Computed substitution series for an antibody Fv directed at a bacterial acyl carrier protein

The target was a bacterial acyl carrier protein, a small helical protein that carries growing acyl chains during fatty acid synthesis; the sequence used may be one domain of a longer protein. The binder was an antibody Fv made of a VH and a VL chain. Residues are numbered sequentially along each chain, so the numbers may differ from standard antibody schemes.

Target sequence: MASTESKVRDLVNQHLSLDREPDFDVGLGESDVSSVDAVAFVKKVGEAFGVEIPAEQVAQFQNLRDLVNYLDSQAA

Starting binder, VH and VL: VH: EVQLQESGPSLVKPSQTLSLTCSVTGDSVTSNEWSWIRKFPGNKLEYMGYIDKDGSTFYHPSLKSRISITRDTSKNQYYLQLNSVTTEDTATYYCARGSLDYWGQGTSVTVSS VL: DIVLTQSPATLSVTPGDSVSLSCRASQSVKLFLHWYQQKSHESPRLLIKYASDLQSGIPSRFSGSGSGTDFTLSINSVETEDFGMYFCQQDETDLVTFGGGTKLEIK

In silico complex, binder last:
């Protein structure tokens, strides 16, 4: 398991109590995740990847796909 | 409850092809990443590779020329094929879900003349 | 390849002792380090994900710590059911690797 999406999916399953498979292209608000839980989750993801994600960048994420793309951009 | 079970031969001759089946219940082979791992005598674990949700694969570089991982979605099974085996391929073979949270019980394979 | 070196190779203890098992990675794996238990004739059992996240159904006497290259699995007050092999595993890269294992045995 090494793709960024697979790692983020596993972190979602580990840290968010979703009743179903996460859809990376749907906004987090539509997934019954509070804004507080979403911010805390993104922080945990940043810690796992060793990436500092600025608050202004977090505010720009519309979905998990945006987070995955950001993480990929930081791996270069 | 997710369950995985390996099946296949326990004895294979050198130069032949090892073929194993993993039967999955409680989850779909198209809904996750699925892996093969083997444990050599002496307790060394080696990750062999995976097949992902879209059917794309990753293989251990040392095995890449002779390994194939495939699936059959109608049977909810995925497969390991390892060509041109030698005695160094003697191991217990495990199938596992990609996060390695659920494992099969393992199947012992001996490569011997 | 990321090499995971576990120490000690064997740890002999009496039930009730507290122990720490070491896993050292040849390069940073960040928090992508996980711990497994394998008893004789059983498949590996996931204990801890992401260095410190205790999995459901695993007793609270197990804990994990570390990041980057140095990781520790701790067992507070070992019970007789805890004897067996312990492996660390990293998946920071596509090429997943395992440590060589630590055998926890009764003294």
């Amino acid at each position: 398991m090494a793709s960024t999406e697979s790692k983020v999916r596993d972190l979602v399953n580990q840290h968010l109590s979703l009743d179903r498979e996460p859809d990376f292209d749907v906004g987090l608000g539509e997934s019954d995740v509070s804004s507080v839980d979403a911010v805390a989750f993104v922080k945990k993801v940043g810690e796992a990847f060793g990436v500092e994600i600025p608050a202004e960048q977090v505010a720009q994420f519309q979905n998990l796909r945006d987070l995955v793309n950001y993480l990929d951009s930081q791996a270069a | 409850e997710v369950q995985l079970q390996e099946s296949g031969p326990s004895l294979v001759k050198p130069s032949q092809t090892l073929s194993l089946t993993c039967s999955v219940t409680g989850d779909s082979v198209t809904s996750n990443e699925w892996s093969w791992i083997r444990k050599f005598p002496g307790n060394k674990l080696e990750y062999m590779g995976y097949i992902d949700k879209d059917g794309s694969t990753f293989y251990h570089p040392s095995l890449k020329s002779r390994i194939s991982i495939t699936r059959d979605t109608s049977k909810n099974q995925y497969y390991l094929q390892l060509n041109s085996v030698t005695t160094e391929d003697t191991a217990t073979y495990y199938c596992a879900r990609g996060s390695l949270d659920y494992w099969g019980q393992g199947t012992s394979v001996t490569v011997s003349s | 390849d990321i090499v995971l070196t576990q120490s000690p190779a064997t740890l002999s203890v009496t039930p009730g002792d507290s122990v720490s098992l070491s896993c050292r990675a040849s390069q940073s794996v960040k928090l992508f380090l996980h711990w497994y238990q394998q008893k004789s004739h059983e498949s590996p059992r996931l204990l801890i994900k992401y260095a410190s996240d205790l999995q459901s159904g695993i007793p609270s006497r197990f804990s994990g710590s570390g990041s980057g290259t140095d990781f520790t699995l701790s067992i507070n007050s070992v019970e007789t059911e805890d004897f067996g092999m312990y492996f660390c595993q990293q998946d920071e890269t596509d090429l997943v690797t395992f440590g060589g294992g630590t055998k926890l045995e009764i003294k």

All structures were modelled, and every gain, loss or neutral effect reported here is a computational estimate, not a measurement.

In the starting model, the binder covered one helical stretch of the target (Lys7, Arg9, Asp10, Leu11, Gln14 and His15), a second helical patch (Glu47, Ala48 and Phe49), and the loop residues Met1, Ala2 and Glu21. The surface was therefore mixed: charged groups of both signs surrounded a small apolar area. VL supplied most of the contacts. In CDR-L1, Phe32 lay against target Lys7, Ala48 and Phe49, Leu31 against Glu47 and Ala48, and the Lys30 side chain hydrogen-bonded to the backbone of Phe49. Beside and within CDR-L2, Lys49 paired with target Asp10, Tyr50 contacted Asp10, Leu11 and Gln14, and Asp53 and Gln55 hydrogen-bonded to His15 and Gln14. In CDR-L3, Glu92 and Asp94 approached Lys7 and Ala2. VH contributed Glu33, at Met1, and Lys53, which sat between target Arg9 and Glu21.

The first variant carried tyrosine in place of Phe32 of VL, in CDR-L1. It was predicted to bind the target far less tightly than the running best, which at this point was the starting design. Phe32 had rested on target Lys7, Ala48 and Phe49, whereas the model could not place Tyr32 with confidence. The two side chains differ by one hydroxyl, so a plausible inference is that this polar group was poorly accommodated in a contact made by an apolar ring. The starting design was retained.

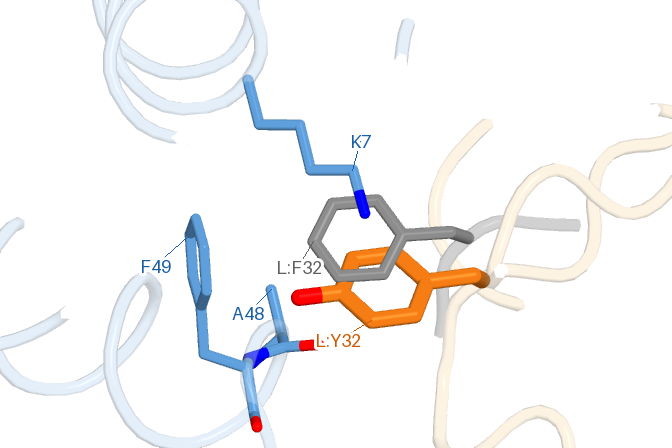
Close-up of tyrosine in place of Phe32 of VL, with the old side chain in gray, the new one in orange, and target residues Lys7, Ala48 and Phe49 in blue. These views use one predicted model apiece and draw its polar contacts as dashes; the text counts only contacts that most of the models share.

The next variant combined histidine in place of Tyr50 of VH, in CDR-H2, with histidine in place of Asp53 of VL, in CDR-L2. Predicted binding with this pair held at about the level of the running best. VH position 50 made only slight contact with target Met1 before and after. At VL position 53, the hydrogen bond from Asp53 to His15 gave way to one from His53 to the backbone of Gln14, together with packing on Gln14 and His15. VL Asp91 also came to rest on Met1. The new contacts may have offset the lost one, although the paired changes cannot be separated. The starting design remained the running best.

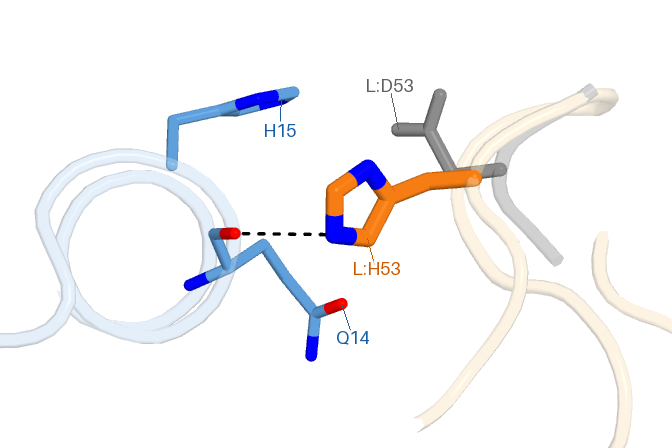
Close-up of histidine in place of Asp53 of VL, with target residues Gln14 and His15.

Aspartate in place of Glu33 of VH, in CDR-H1, was then combined with arginine in place of Tyr50 of VH. The effect on target engagement was predicted to be neutral, comparable to the running best. Glu33 had hydrogen-bonded through its side chain to the backbone of target Met1; the shorter Asp33 kept the negative charge but only grazed Ser6 and Arg9. Arg50 touched Met1 and Ala2 lightly, much as Tyr50 had touched Met1. The result suggests that the Met1 hydrogen bond was not essential, with the reservation that two residues changed together. The pair was not carried forward.

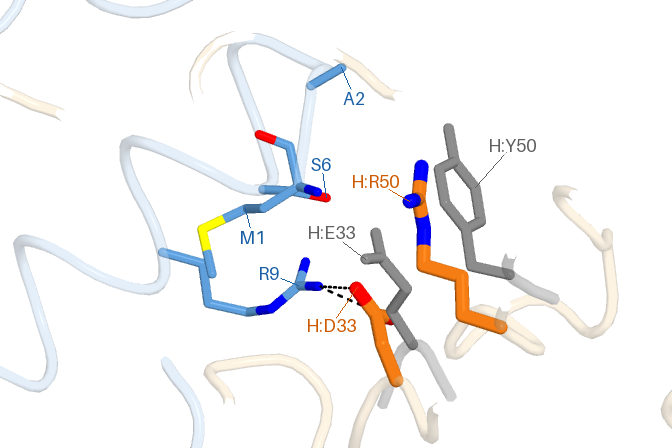
Close-up of aspartate in place of Glu33 and arginine in place of Tyr50, both in VH, with target residues Met1, Ala2, Ser6 and Arg9.

The following variant had phenylalanine in place of Tyr50 of VL, in CDR-L2, and serine in place of Asp91 of VL, in CDR-L3. Set against the running best, it was predicted to be a stronger binder of the target. Phe50 gave up the hydrogen bond that Tyr50 had made to Asp10 but kept its packing on Asp10, Leu11 and Gln14. Ser91 retained only a light touch on Lys7, where Asp91 had also brushed Met1 and Ala2. The contact between VL Leu31 and target Glu47 was lost. The ring of residue 50 may therefore matter more than its hydroxyl, but the gain cannot be assigned to either substitution alone. Both were carried forward.

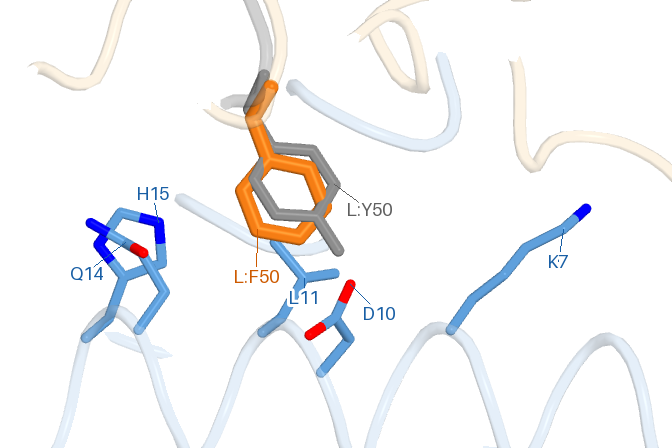
Close-up of phenylalanine in place of Tyr50 of VL, with target residues Lys7, Asp10, Leu11, Gln14 and His15.

Arginine in place of Lys53 of VH, in CDR-H2, was introduced next. Against the target, this form was predicted to perform better than the running best. In the preceding model Lys53 lay near the like-charged Arg9 of the target, without the salt bridge to Glu21 seen at the start. Arg53 stayed near Arg9 but also packed along it and formed a salt bridge with Glu21, while VL Leu31 regained its contact with Glu47. The larger side chain, still positively charged, probably served both neighbors better. As the only change, it could be credited with the predicted gain, and it was carried forward.

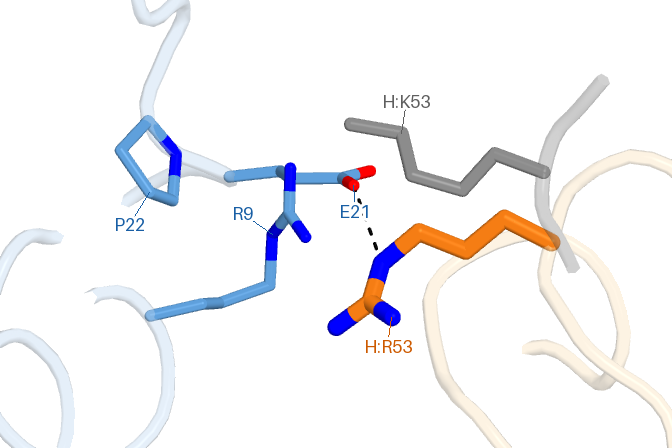
Close-up of arginine in place of Lys53 of VH, with target residues Arg9, Glu21 and Pro22.

The variant with tyrosine in place of Glu92 of VL, in CDR-L3, was predicted to bind the target about as tightly as the running best. Glu92 had paired with target Lys7 in two ways, through a backbone hydrogen bond and a side-chain salt bridge. Tyr92 kept the backbone bond and exchanged the salt bridge for packing on the same lysine. Contact between the aromatic ring and the lysine side chain may have compensated for the missing charge. The substitution was not retained.

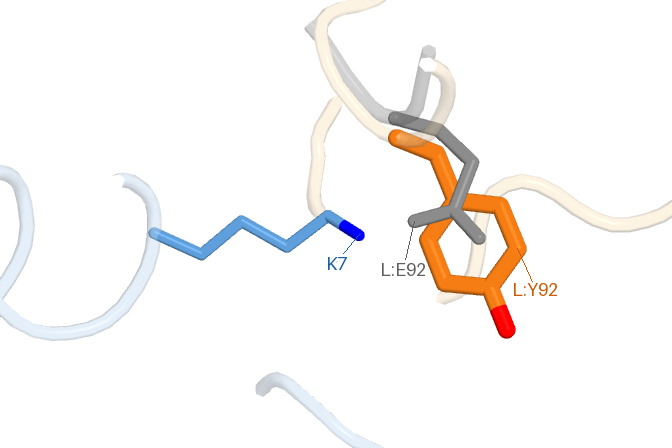
Close-up of tyrosine in place of Glu92 of VL, with target residue Lys7.

Predicted binding with phenylalanine in place of Ser31 of VH, in CDR-H1, held at about the level of the running best. The small, polar Ser31 had made only marginal contact with target Glu21, and the much larger aromatic Phe31 did no more. The added bulk evidently gained no useful apolar partner in the model, which is consistent with a neutral result. The running best was unchanged.

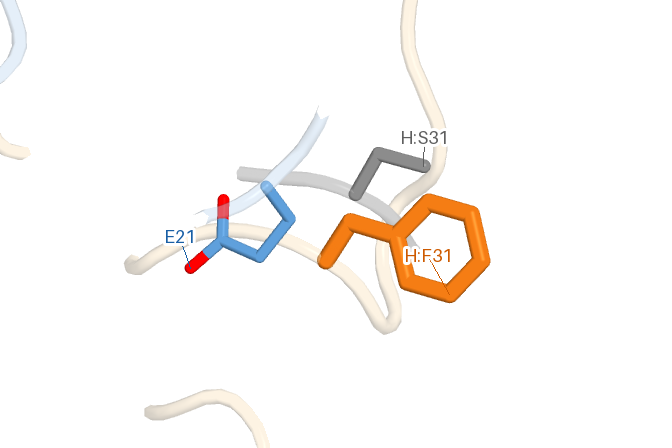
Close-up of phenylalanine in place of Ser31 of VH, with target residue Glu21.

Isoleucine in place of Phe32 of VL was examined next. Its effect on target engagement was predicted to be a large reduction relative to the running best. Ile32 kept contact with target Ala48 but not with Lys7 or Phe49, and the whole binding pose shifted. The salt bridges from VH Arg53 to Glu21 and from VL Glu92 to Lys7 disappeared, as did the packing of VL Phe50 on Gln14. VH Glu33 gained hydrogen bonds to Ser3, Ser6 and the backbone of Ala2, which did not rescue the prediction. A smaller, non-aromatic side chain probably could not fill the space held by Phe32. The substitution was dropped.

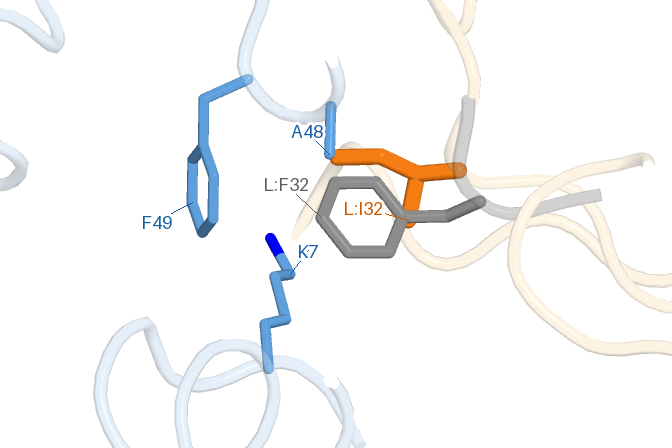
Close-up of isoleucine in place of Phe32 of VL, with target residues Lys7, Ala48 and Phe49.

Leucine in place of Glu33 of VH was then paired with isoleucine in place of Leu31 of VL, in CDR-L1. Set against the running best, this variant was predicted to be a much weaker binder of the target. Leu33 moved from a slight contact with Met1 to a slight contact with Ser6. Ile31 still met Ala48, but the packing on Glu47 and the backbone-to-backbone hydrogen bond with Ala48 were lost, as was the salt bridge between VH Arg53 and Glu21. Isoleucine is similar in size to leucine but differs in shape, which may have disturbed the fit; the pairing leaves the cause unresolved. Neither change was kept.

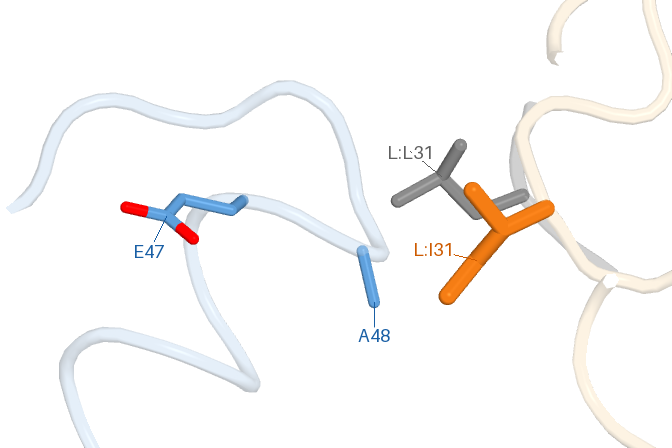
Close-up of isoleucine in place of Leu31 of VL, with target residues Glu47 and Ala48.

Tryptophan in place of Phe32 of VL followed. Against the target, this form was predicted to perform worse than the running best. Trp32 kept the contacts with Lys7, Ala48 and Phe49, and added packing on Leu11 and a hydrogen bond to the backbone of Ala48. VL Lys30, Phe50 and Asp53 also gained contacts with Phe49 or His15. These contacts do not explain the decline. The greater bulk of tryptophan may have carried a cost that they do not show. Phe32 was retained.

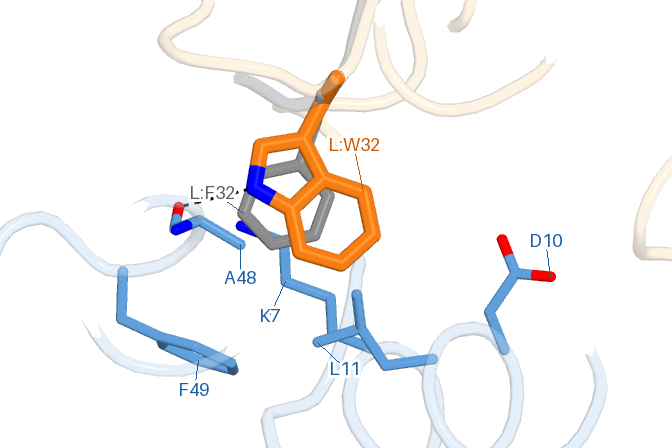
Close-up of tryptophan in place of Phe32 of VL, with target residues Lys7, Asp10, Leu11, Ala48 and Phe49.

The variant with isoleucine in place of Leu31 and leucine in place of Asp53, both in VL, was predicted to bind the target far less tightly than the running best. Ile31 again lacked the Glu47 packing and the Ala48 backbone hydrogen bond. Leu53 packed on target His15, where Asp53 had formed a hydrogen bond, and VL Lys49 gained contact with Gln14. Exchanging a charged group for an apolar one beside His15 may have contributed, but the two substitutions cannot be separated. The running best stood.

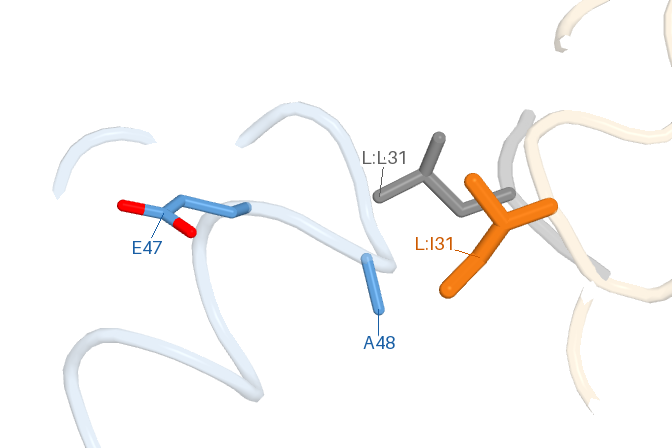
Close-up of isoleucine in place of Leu31 of VL, with target residues Glu47 and Ala48.

Methionine in place of Tyr50 of VH was next combined with aspartate in place of Glu92 of VL. Predicted binding with this pair improved on the running best. Asp92 preserved both the backbone hydrogen bond and the salt bridge to target Lys7, as expected for a shorter residue of the same charge. Met50 made no lasting contact with the target, and VL Phe32 gained packing on Leu11. The contacts do not show which substitution produced the gain. Both were carried forward.

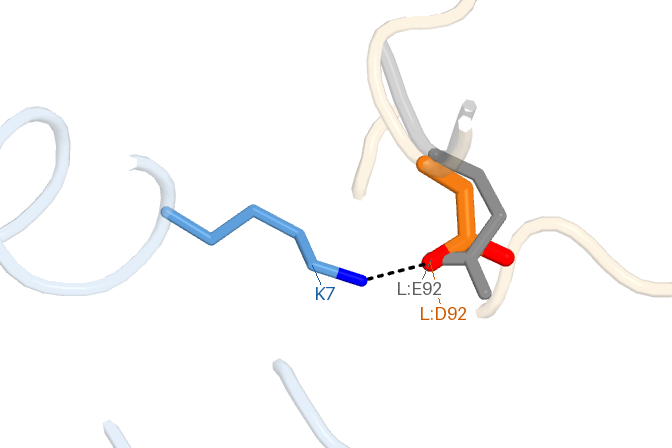
Close-up of aspartate in place of Glu92 of VL, with target residue Lys7.

In this new background, tyrosine was again placed at Phe32 of VL. Its effect on target engagement was predicted to be a large reduction relative to the running best. Phe32 now touched Leu11 as well as Lys7, Ala48 and Phe49, and Tyr32 once more had no reliably modelled position. The inference drawn earlier, that the added hydroxyl suits this apolar contact poorly, still fits. Phenylalanine was kept.

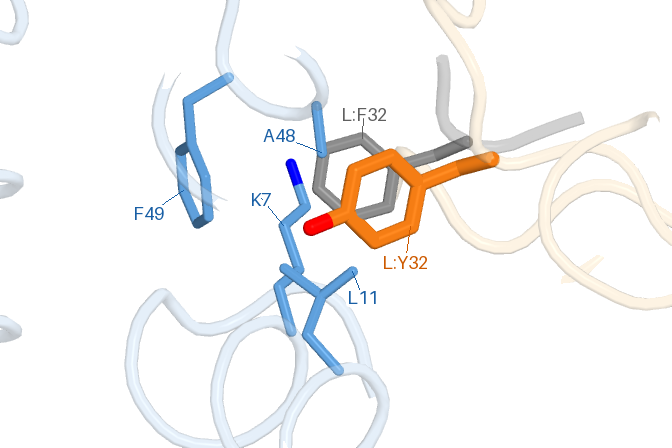
Close-up of tyrosine in place of Phe32 of VL in the later background, with target residues Lys7, Leu11, Ala48 and Phe49.

Tyrosine in place of Phe58 of VH, in CDR-H2, was combined with isoleucine in place of Leu31 of VL. Set against the running best, this variant was predicted to be a weaker binder of the target. Phe58 had only skimmed Met1, and Tyr58 made no stable contact. Ile31 again lost the Glu47 packing and the backbone hydrogen bond with Ala48. The change in shape at position 31 is a plausible contributor, though not an isolated one. The pair was set aside.

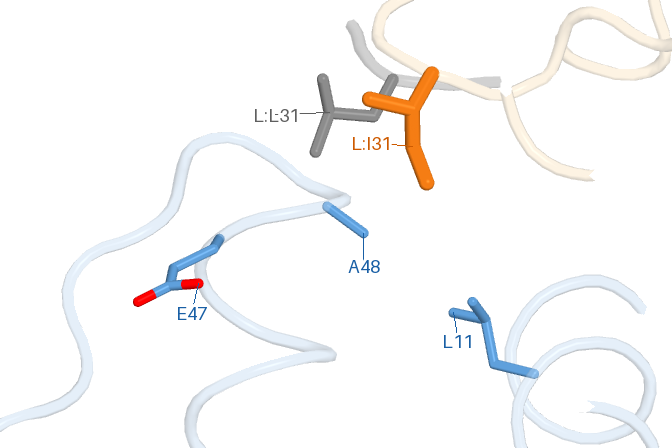
Close-up of isoleucine in place of Leu31 of VL, with target residues Leu11, Glu47 and Ala48.

The last variant carried tyrosine in place of both Leu31 and Phe32 of VL. Against the target, it was predicted to perform far worse than the running best. Neither new side chain could be positioned confidently, so the contacts both residues had made with Lys7, Leu11, Glu47, Ala48 and Phe49 could not be relied upon. Tyrosine at position 32 alone had given a similarly large predicted loss, so the separate effect of Tyr31 remains unknown. The running best was unchanged.

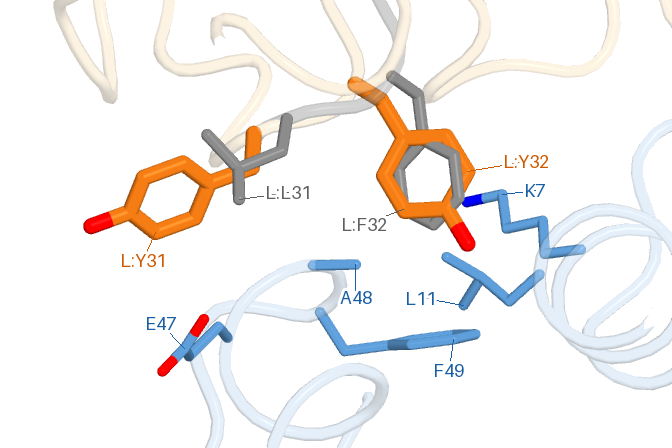
Close-up of tyrosine in place of Leu31 and Phe32 of VL, with target residues Lys7, Leu11, Glu47, Ala48 and Phe49.

The overall best was therefore the design with Met50 and Arg53 in VH and Phe50, Ser91 and Asp92 in VL. It was predicted to bind far better than the starting design, and its interface was modelled with confidence.

Final binder, VH and VL: VH: EVQLQESGPSLVKPSQTLSLTCSVTGDSVTSNEWSWIRKFPGNKLEYMGMIDRDGSTFYHPSLKSRISITRDTSKNQYYLQLNSVTTEDTATYYCARGSLDYWGQGTSVTVSS VL: DIVLTQSPATLSVTPGDSVSLSCRASQSVKLFLHWYQQKSHESPRLLIKFASDLQSGIPSRFSGSGSGTDFTLSINSVETEDFGMYFCQQSDTDLVTFGGGTKLEIK

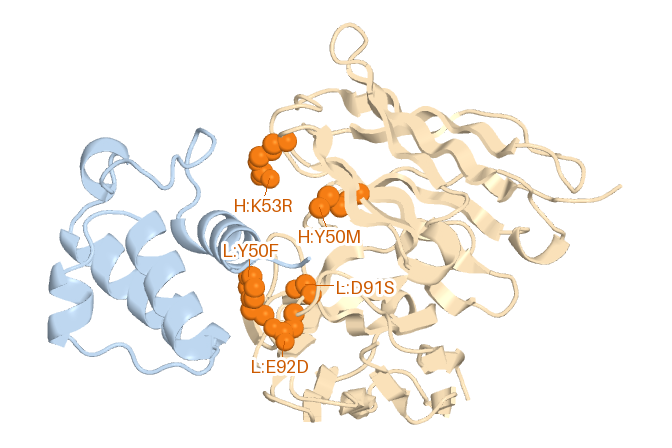
The whole final complex, with the target in pale blue, the binder in pale orange, and side chains that differ from the starting design as orange spheres.

Taken together, the predictions favor a binder that places a compact apolar center on the target and surrounds it with matched charges. The center is VL position 32, against Lys7, Leu11, Ala48 and Phe49, where phenylalanine was favored over every alternative tried: tyrosine, isoleucine and tryptophan. Leucine is favored at VL position 31, since isoleucine appeared only in weaker variants, though always with a second substitution. An aromatic, apolar residue suits VL position 50, beside Asp10, Leu11 and Gln14, with the doubt that phenylalanine arrived together with Ser91.

Around this center, arginine at VH position 53 has the clearest support, because it was tested alone and reached both Arg9 and Glu21. A short acidic residue at VL position 92 suits Lys7, although tyrosine was tolerated in place of glutamate and the gain with aspartate was shared with Met50 of VH. Lys49 of VL, opposite Asp10, and Asp94, at Met1 and Ala2, were never varied and are best regarded as untested support. At VL position 53, a polar residue able to hydrogen-bond near Gln14 and His15 seems the safer choice, as leucine occurred only in a much weaker pair. VH positions 31 and 50 touched the target little and appeared permissive. The main features to avoid are a hydroxyl, excess bulk or a small aliphatic side chain at VL position 32, and, more tentatively, a change of shape at VL position 31.